User: The target is a plasmid stabilization protein from Campylobacterota.

Target sequence: MEQSVRFDLEFDVIVQFIAKDSPLRALKFFDEVIDKIENIPNNPYAYRKKENAIDKNVRELIYKGYTIPFEIDNKKQKIIILGIFNQNLWE

Starting nanobody, numbered sequentially along the chain: DVQLVESGGGLVHPGGSLRLSCAASGRDVRILYMGWFRQAPGKDREFVAAIIQSRGRTYYADSVQGRFTISRDNDKNSVYLQMNSLKPEDTAVYYCAARSKDGDDDGTDLPDYWGRGTQVTVSS

This is the structural model for those sequences.
Amino acid sequence: MEQSVRFDLEFDVIVQFIAKDSPLRALKFFDEVIDKIENIPNNPYAYRKKENAIDKNVRELIYKGYTIPFEIDNKKQKIIILGIFNQNLWE
Amino acid sequence: DVQLVESGGGLVHPGGSLRLSCAASGRDVRILYMGWFRQAPGKDREFVAAIIQSRGRTYYADSVQGRFTISRDNDKNSVYLQMNSLKPEDTAVYYCAARSKDGDDDGTDLPDYWGRGTQVTVSS
């Protein structure tokens, strides 16, 4: 499983936003998201398809109002985490 | 369960430095974070710093940002608090604390395990 640079940057922004209110809540949120992502390989096709994905096997994990798109790369047998965003911010 | 043992407290002049250490031992319990809290006489216990044990992500209270650094040694199940530029306001009992990952039903973000505390005194 692989996390993209875009995901790392977007995730850090969200976590820092939470940390301004509560550092302990930010730590908990960070760990919960990582645990959810690490569970994706157990059943990657159980997640909904991204309707606008072109020629790619892209699915979405939804957690606490955030959308985490990921790609299933069957040729390389890996999962690529593409980003994390509130639904209204993704193009 | 988990036992937390602190060391490194003491008396230091303003502007000085101390390094606190905390070693975790006991049952093989998955730890979410370890951190430090402090309590001055007549005040509530307050958050100082924490680190996610598996990922190394850190957070600090505003009052210590830039002066204190938390770090970890996963091989020794230990966390450290480097305290620089100490002020009289930093005088308190410092507690090592940890939260486990194995309980998901208590509804809080607070630590599950606490050390006995170590006294830090910053005085002329």
């Amino acid at each position: 499983m692989e996390q993209s640079v875009r995901f790392d940057l977007e995730f850090d922004v969200i976590v820092q936003f939470i940390a301004k209110d509560s550092p302990l809540r930010a730590l908990k949120f960070f760990d919960e998201v990582i645990d959810k992502i690490e569970n994706i390989p157990n059943n990657p096709y159980a997640y909904r398809k991204k309707e606008n994905a072109i020629d790619k096997n892209v699915r979405e994990l939804i957690y606490k109002g955030y959308t985490i798109p990921f790609e299933i790369d069957n040729k390389k047998q890996k999962i690529i985490i593409l980003g994390i965003f509130n639904q209204n911010l993704w193009e | 369960d988990v036992q937390l043992v602190e060391s490194g407290g003491g008396l230091v002049h303003p502007g000085g430095s101390l390094r606190l250490s905390c070693a975790a031992s006991g049952r093989d319990v998955r730890i979410l974070y370890m951190g430090w809290f402090r309590q001055a006489p007549g005040k509530d216990r307050e958050f100082v710093a924490a680190i996610i044990q598996s990922r190394g992500r850190t957070y600090y209270a505003d009052s210590v940002q830039g002066r204190f650094t938390i770090s970890r040694d996963n091989d020794k199940n230990s966390v450290y608090l480097q305290m620089n530029s100490l002020k009289p306001e930093d005088t308190a009992v410092y507690y090592c604390a940890a939260r486990s990952k194995d309980g998901d039903d208590d509804g809080t973000d607070l630590p599950d395990y606490w050390g006995r505390g170590t006294q830090v005194t910053v005085s002329s």

All structures and binding outcomes here are computed predictions, not experimental measurements.

The first candidate is K101->L in the binder's CDR3, where the lysine forms salt bridges with target D31 and D35. What happens?

Reply: It is predicted to bind more weakly, so the starting design remains the current lead. No reliable pose emerges, probably because leucine cannot pair with those acidic side chains.

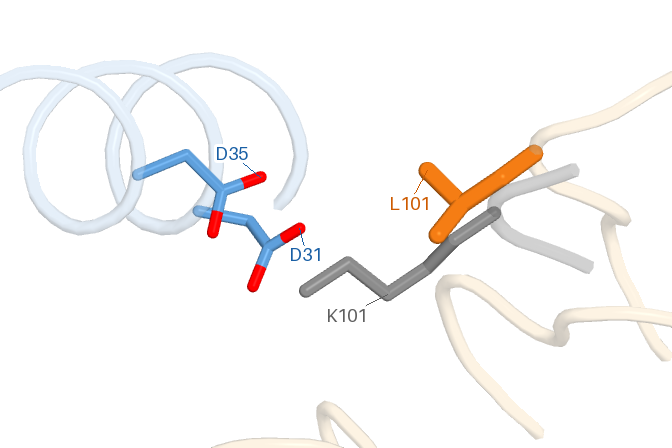
K101->L is shown with the old side chain in gray, the new one in orange, and target D31 and D35 in blue. Throughout, dashed lines are the polar contacts of just the one model drawn; the text counts only contacts that most of the models share.

User: What about R57->S in CDR2? The arginine has a salt bridge to target D12.

Reply: The modelled interaction gets stronger, making this the current lead. Serine hydrogen-bonds to D12, and the pose shifts. Binder R30 now pairs with target E38, and binder F47 and A50 meet target L27, while binder L32, Y33 and I52 lose contact with target D31, L24 and L27, respectively. The smaller residue may let the nanobody settle more favorably.

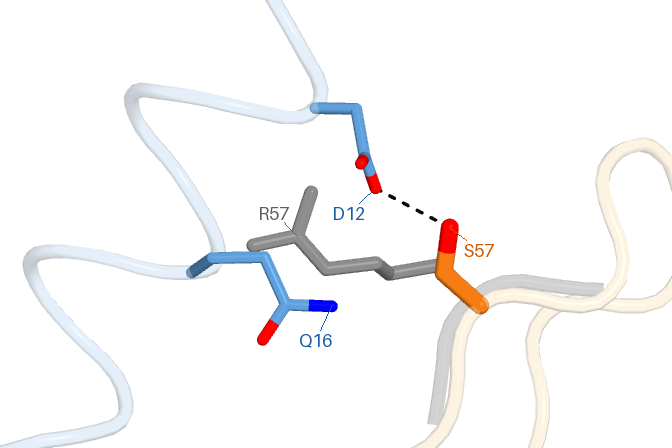
R57->S appears beside target D12 and Q16, with the old binder overlaid on the new pose.

User: Binder D105 in CDR3 sits near the like charges of target D31 and D35. What does D105->Y do?

Reply: Predicted binding is essentially unchanged, and the edit is not kept. Tyrosine rests against target D35 and binder K101 reaches target E38, but these contacts bring no clear benefit.

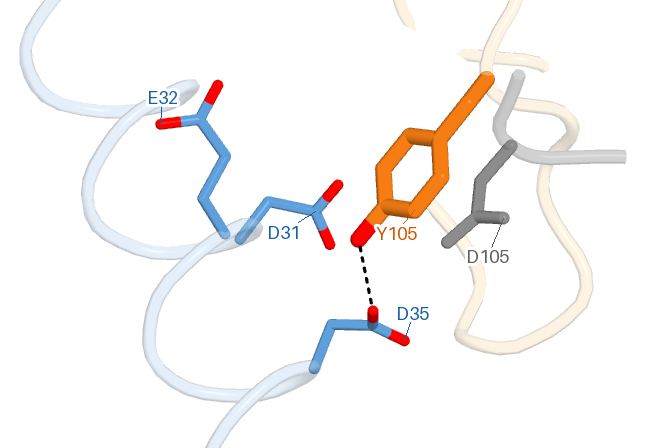
D105->Y is shown near target D31, E32 and D35.

User: And Y33->I in CDR1, where the tyrosine lies against target L27?

Reply: This is expected to hurt, so the current lead keeps Y33. The variant has no dependable pose, leaving the cause unclear.

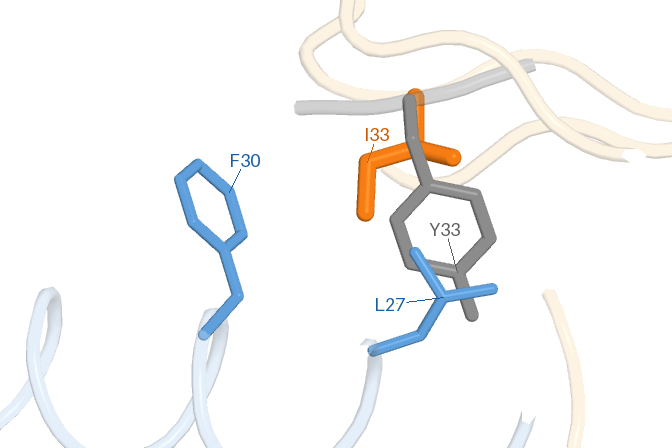
Y33->I is overlaid on the earlier pose beside target L27 and F30.

User: Binder S57 hydrogen-bonds to target D12. How does S57->H fare?

Reply: It is predicted to diminish binding, and serine stays. The complex cannot be placed with confidence; a ring may be too bulky here.

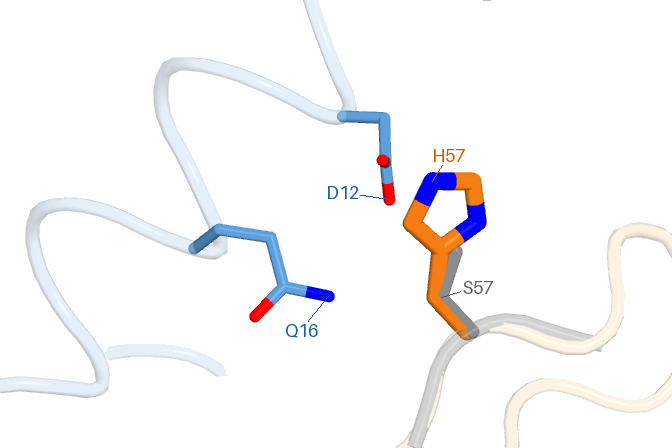
S57->H is superimposed on the earlier pose near target D12 and Q16.

User: What about A50->Y + D105->E? Binder A50 in CDR2 touches target L27, and binder D105 is near target D31 and D35.

Reply: The modelled interaction gets much weaker, and both edits are dropped. No convincing pose is found. Tyrosine might crowd L27, and glutamate retains the like charge, but their effects cannot be separated.

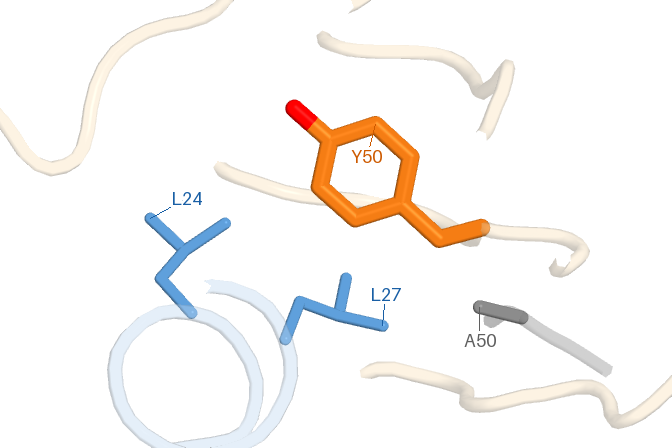
A50->Y is shown with target L24 and L27.

User: Binder L32 in CDR1 now contacts target F30. What comes of L32->F?

Reply: This candidate is predicted to bind more weakly, so leucine remains. Its placement is uncertain, and the larger, stiffer ring may simply not fit.

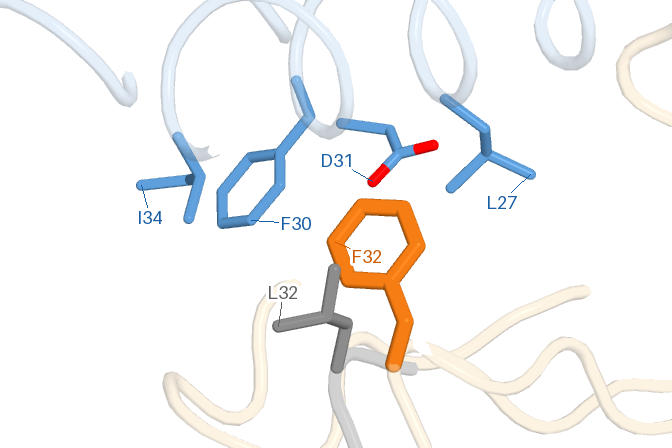
L32->F appears among target L27, F30, D31 and I34.

User: Binder R55 in CDR2 lies against target D8, making a salt bridge and a hydrogen bond to its backbone. What about R55->F?

Reply: It is predicted to boost binding and joins the current lead. The ring nestles against target D8, F11, D12 and F30. Binder I52 also regains target L27, and binder K101 touches target E38. Covering the two target phenylalanines probably outweighs the lost polar bonds.

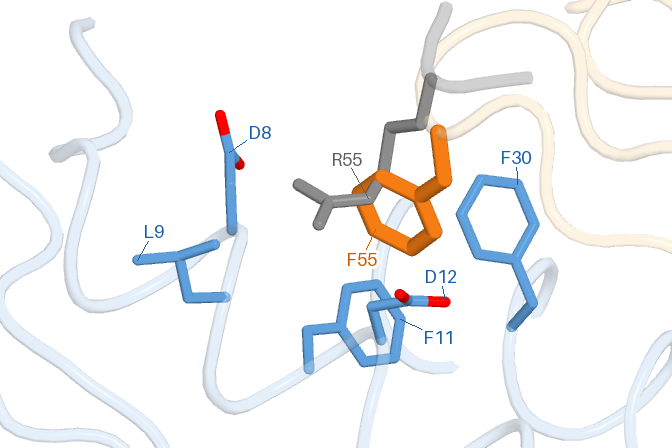
R55->F is shown with target D8, F11, D12 and F30.

User: And Y59->N? This CDR2 tyrosine covers target V15, Q16 and A19.

Reply: The edit is expected to hurt and is set aside. Asparagine only grazes target Q16, A19, P23 and L27. Binder Y33 gains target F30, but binder I52 loses target L27. A short polar side chain seems a poor cover for this mostly nonpolar surface.

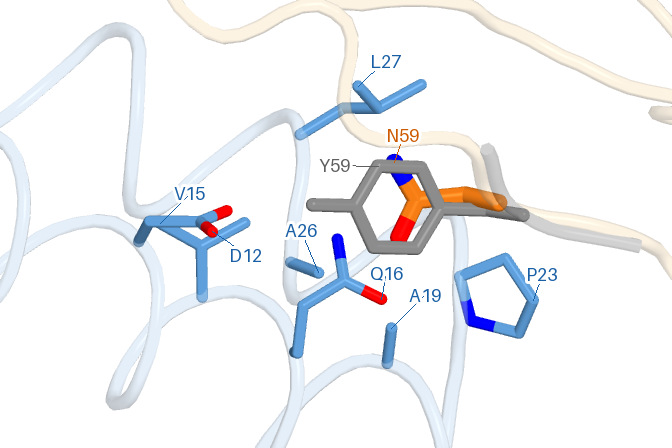
Y59->N is shown with target V15, Q16, A19, P23 and L27.

User: Binder Y33 still rests on target L27. What does Y33->V do?

Reply: The modelled interaction gets weaker, so the current lead stands. Valine touches target L27 and F30, binder Y59 gains target L27, and binder R99 meets target D31. These added contacts do not explain the decline.

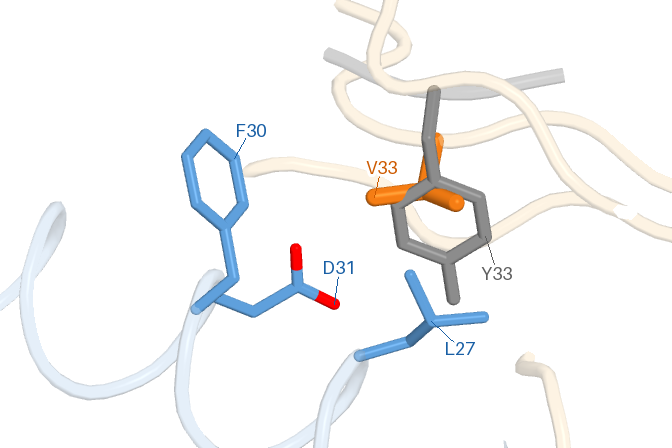
Y33->V appears beside target L27, F30 and D31.

User: What about Y33->I on the current lead, replacing that same tyrosine against target L27?

Reply: Now it is predicted to bind more tightly, and it becomes the current lead. Isoleucine contacts target L27 and F30, with the same gains elsewhere as valine, so its extra carbon may fill the space better. Only R55->F separates this from the earlier isoleucine candidate, suggesting that the benefit depends on binder F55, which also touches target F30.

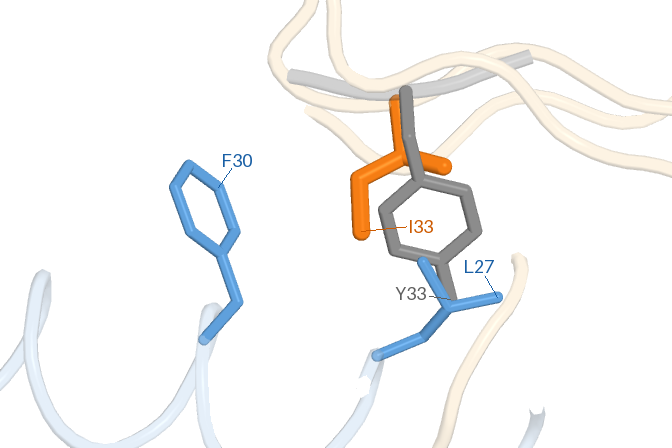
Y33->I is shown with target L27 and F30.

User: Binder Y59 now spans target V15, Q16, A19 and L27. How does Y59->F compare?

Reply: It is predicted to diminish binding, so tyrosine stays. Phenylalanine keeps the other contacts but loses target Q16, and binder R99 no longer rests against target D31. The hydroxyl probably suits the polar edge of this patch.

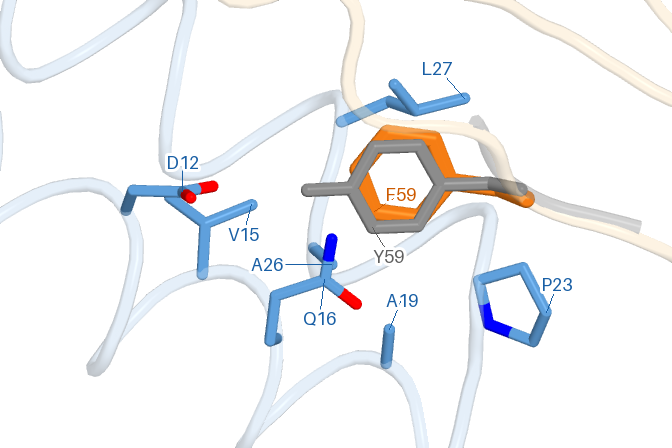
Y59->F appears with target V15, Q16, A19 and L27.

User: And G107->D in CDR3, where the glycine just brushes target D31 and D35?

Reply: It is expected to make little difference, and glycine is retained. Aspartate only skims target K28, perhaps too loosely for the opposite charges to matter.

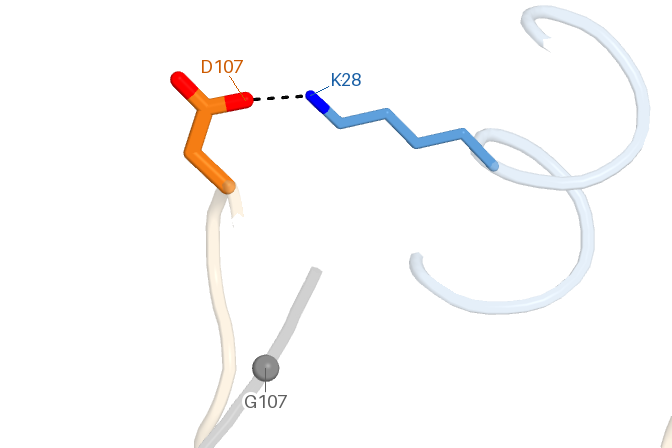
G107->D is shown near target K28, with the old binder overlaid on the new pose.

User: What about Y59->E + G107->D? The tyrosine covers target V15, Q16, A19 and L27, while the glycine grazes target D31 and D35.

Reply: This candidate is predicted to bind far more weakly and is discarded. It has no trustworthy pose. Since G107->D alone changes little, Y59->E is the likelier cause, plausibly by putting a charge on a nonpolar patch.

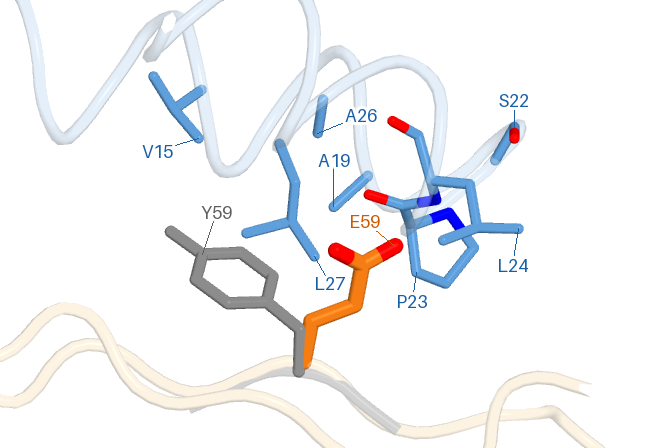
Y59->E is overlaid on the earlier pose near target V15, A19, P23 and L27.

User: What if S57->R restores the original arginine in place of the serine hydrogen-bonded to target D12?

Reply: The modelled interaction gets much weaker, so serine is kept. No pose is well defined. The interface as now arranged may have no room for arginine, despite its complementary charge.

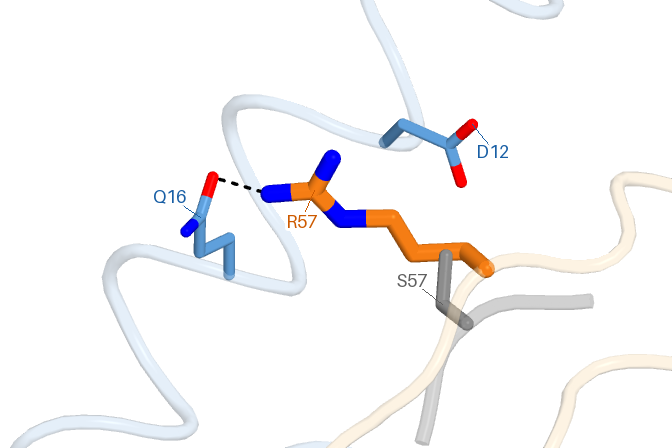
S57->R is shown beside target D12 and Q16.

User: And F55->L + K101->V? Binder F55 touches target D8, F11, D12 and F30, and binder K101 forms a salt bridge with target D35.

Reply: The pair is expected to hurt greatly, and neither edit is carried forward. The binding geometry is uncertain. Losing the ring, the positive charge or both could be responsible.

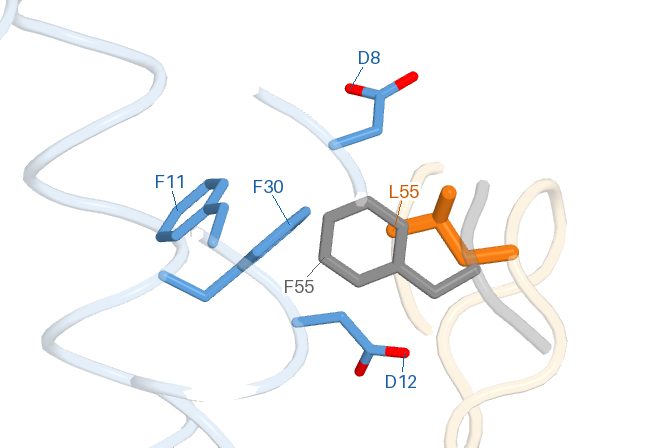
F55->L is superimposed on the earlier pose with target D8, F11, D12 and F30.

User: How about K101->R + P111->F in CDR3? The lysine pairs with target D35, and the proline has no consistent target contact.

Reply: Together they are predicted to boost binding, and both enter the current lead. Arginine lies against target D35 and E38 and forms salt bridges with both. Binder F111 makes no lasting target contact, though binder L110 gains target K28. Arginine's broad charged group may span the acids, and phenylalanine may adjust the loop, but neither can be credited alone.

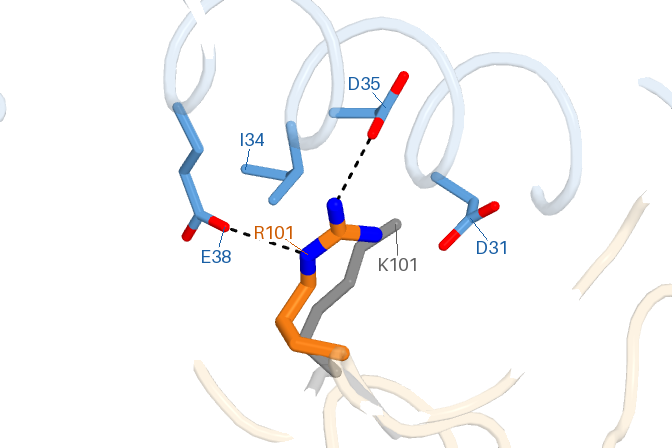
K101->R appears with target D31, I34, D35 and E38.

User: Binder G107 now lightly touches target K28. What does G107->N do?

Reply: The modelled interaction stays about the same, so the current lead is unchanged. Asparagine finds no stable partner on the target, although binder R101 gains target I34. Binder position 107 appears peripheral.

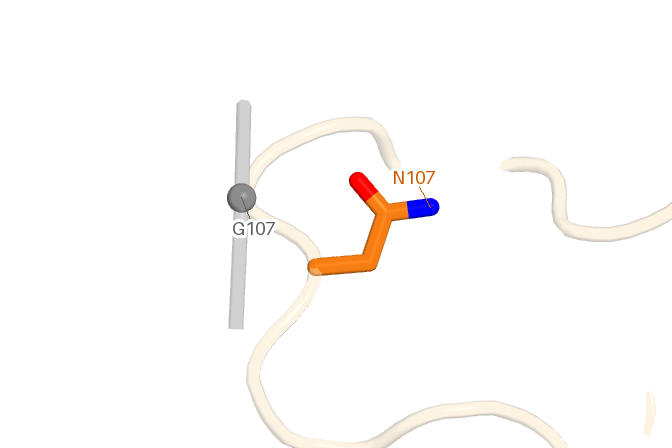
G107->N is shown with no target residue close enough to draw.

User: Which design is best overall, and what does this target want from a binder?

Reply: The best carries Y33->I + R55->F + R57->S + K101->R + P111->F. It is predicted to bind far more tightly than the starting nanobody, with a confidently modelled interface on the target's helices.

Final sequence: DVQLVESGGGLVHPGGSLRLSCAASGRDVRILIMGWFRQAPGKDREFVAAIIQSFGSTYYADSVQGRFTISRDNDKNSVYLQMNSLKPEDTAVYYCAARSRDGDDDGTDLFDYWGRGTQVTVSS

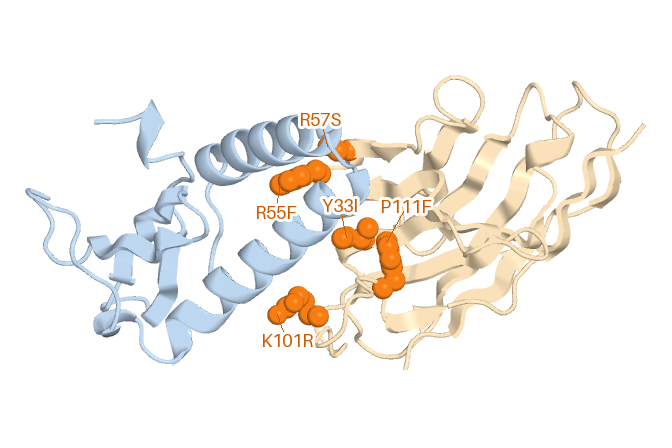
The final complex shows the target in pale blue and the binder in pale orange, with side chains that differ from the start as orange spheres.

The predictions favor a closely fitted nonpolar center around target L27 and F30, supplied by binder I33, F47, A50, I52 and L110. Beside it, they favor phenylalanine at binder 55 against target F11 and F30; isoleucine at binder 33 helps only once that ring is present. Binder 57 does best as a small serine hydrogen-bonding to target D12, and binder 59 as tyrosine, hydroxyl included, across target V15, Q16, A19 and L27. The target's acidic D31, D35 and E38 are met by positive side chains at binder R30, R99 and R101, with arginine's advantage at 101 seen only alongside binder F111.

On the binder, the predictions argue against extra bulk at 32 or 57, valine at 33, asparagine or phenylalanine at 59, and losing the positive charge at 101. Glutamate at 59 and, less certainly, tyrosine at 50 and leucine at 55 look unfavorable from paired edits. The single edits at 105 and 107 leave predicted binding about where it is.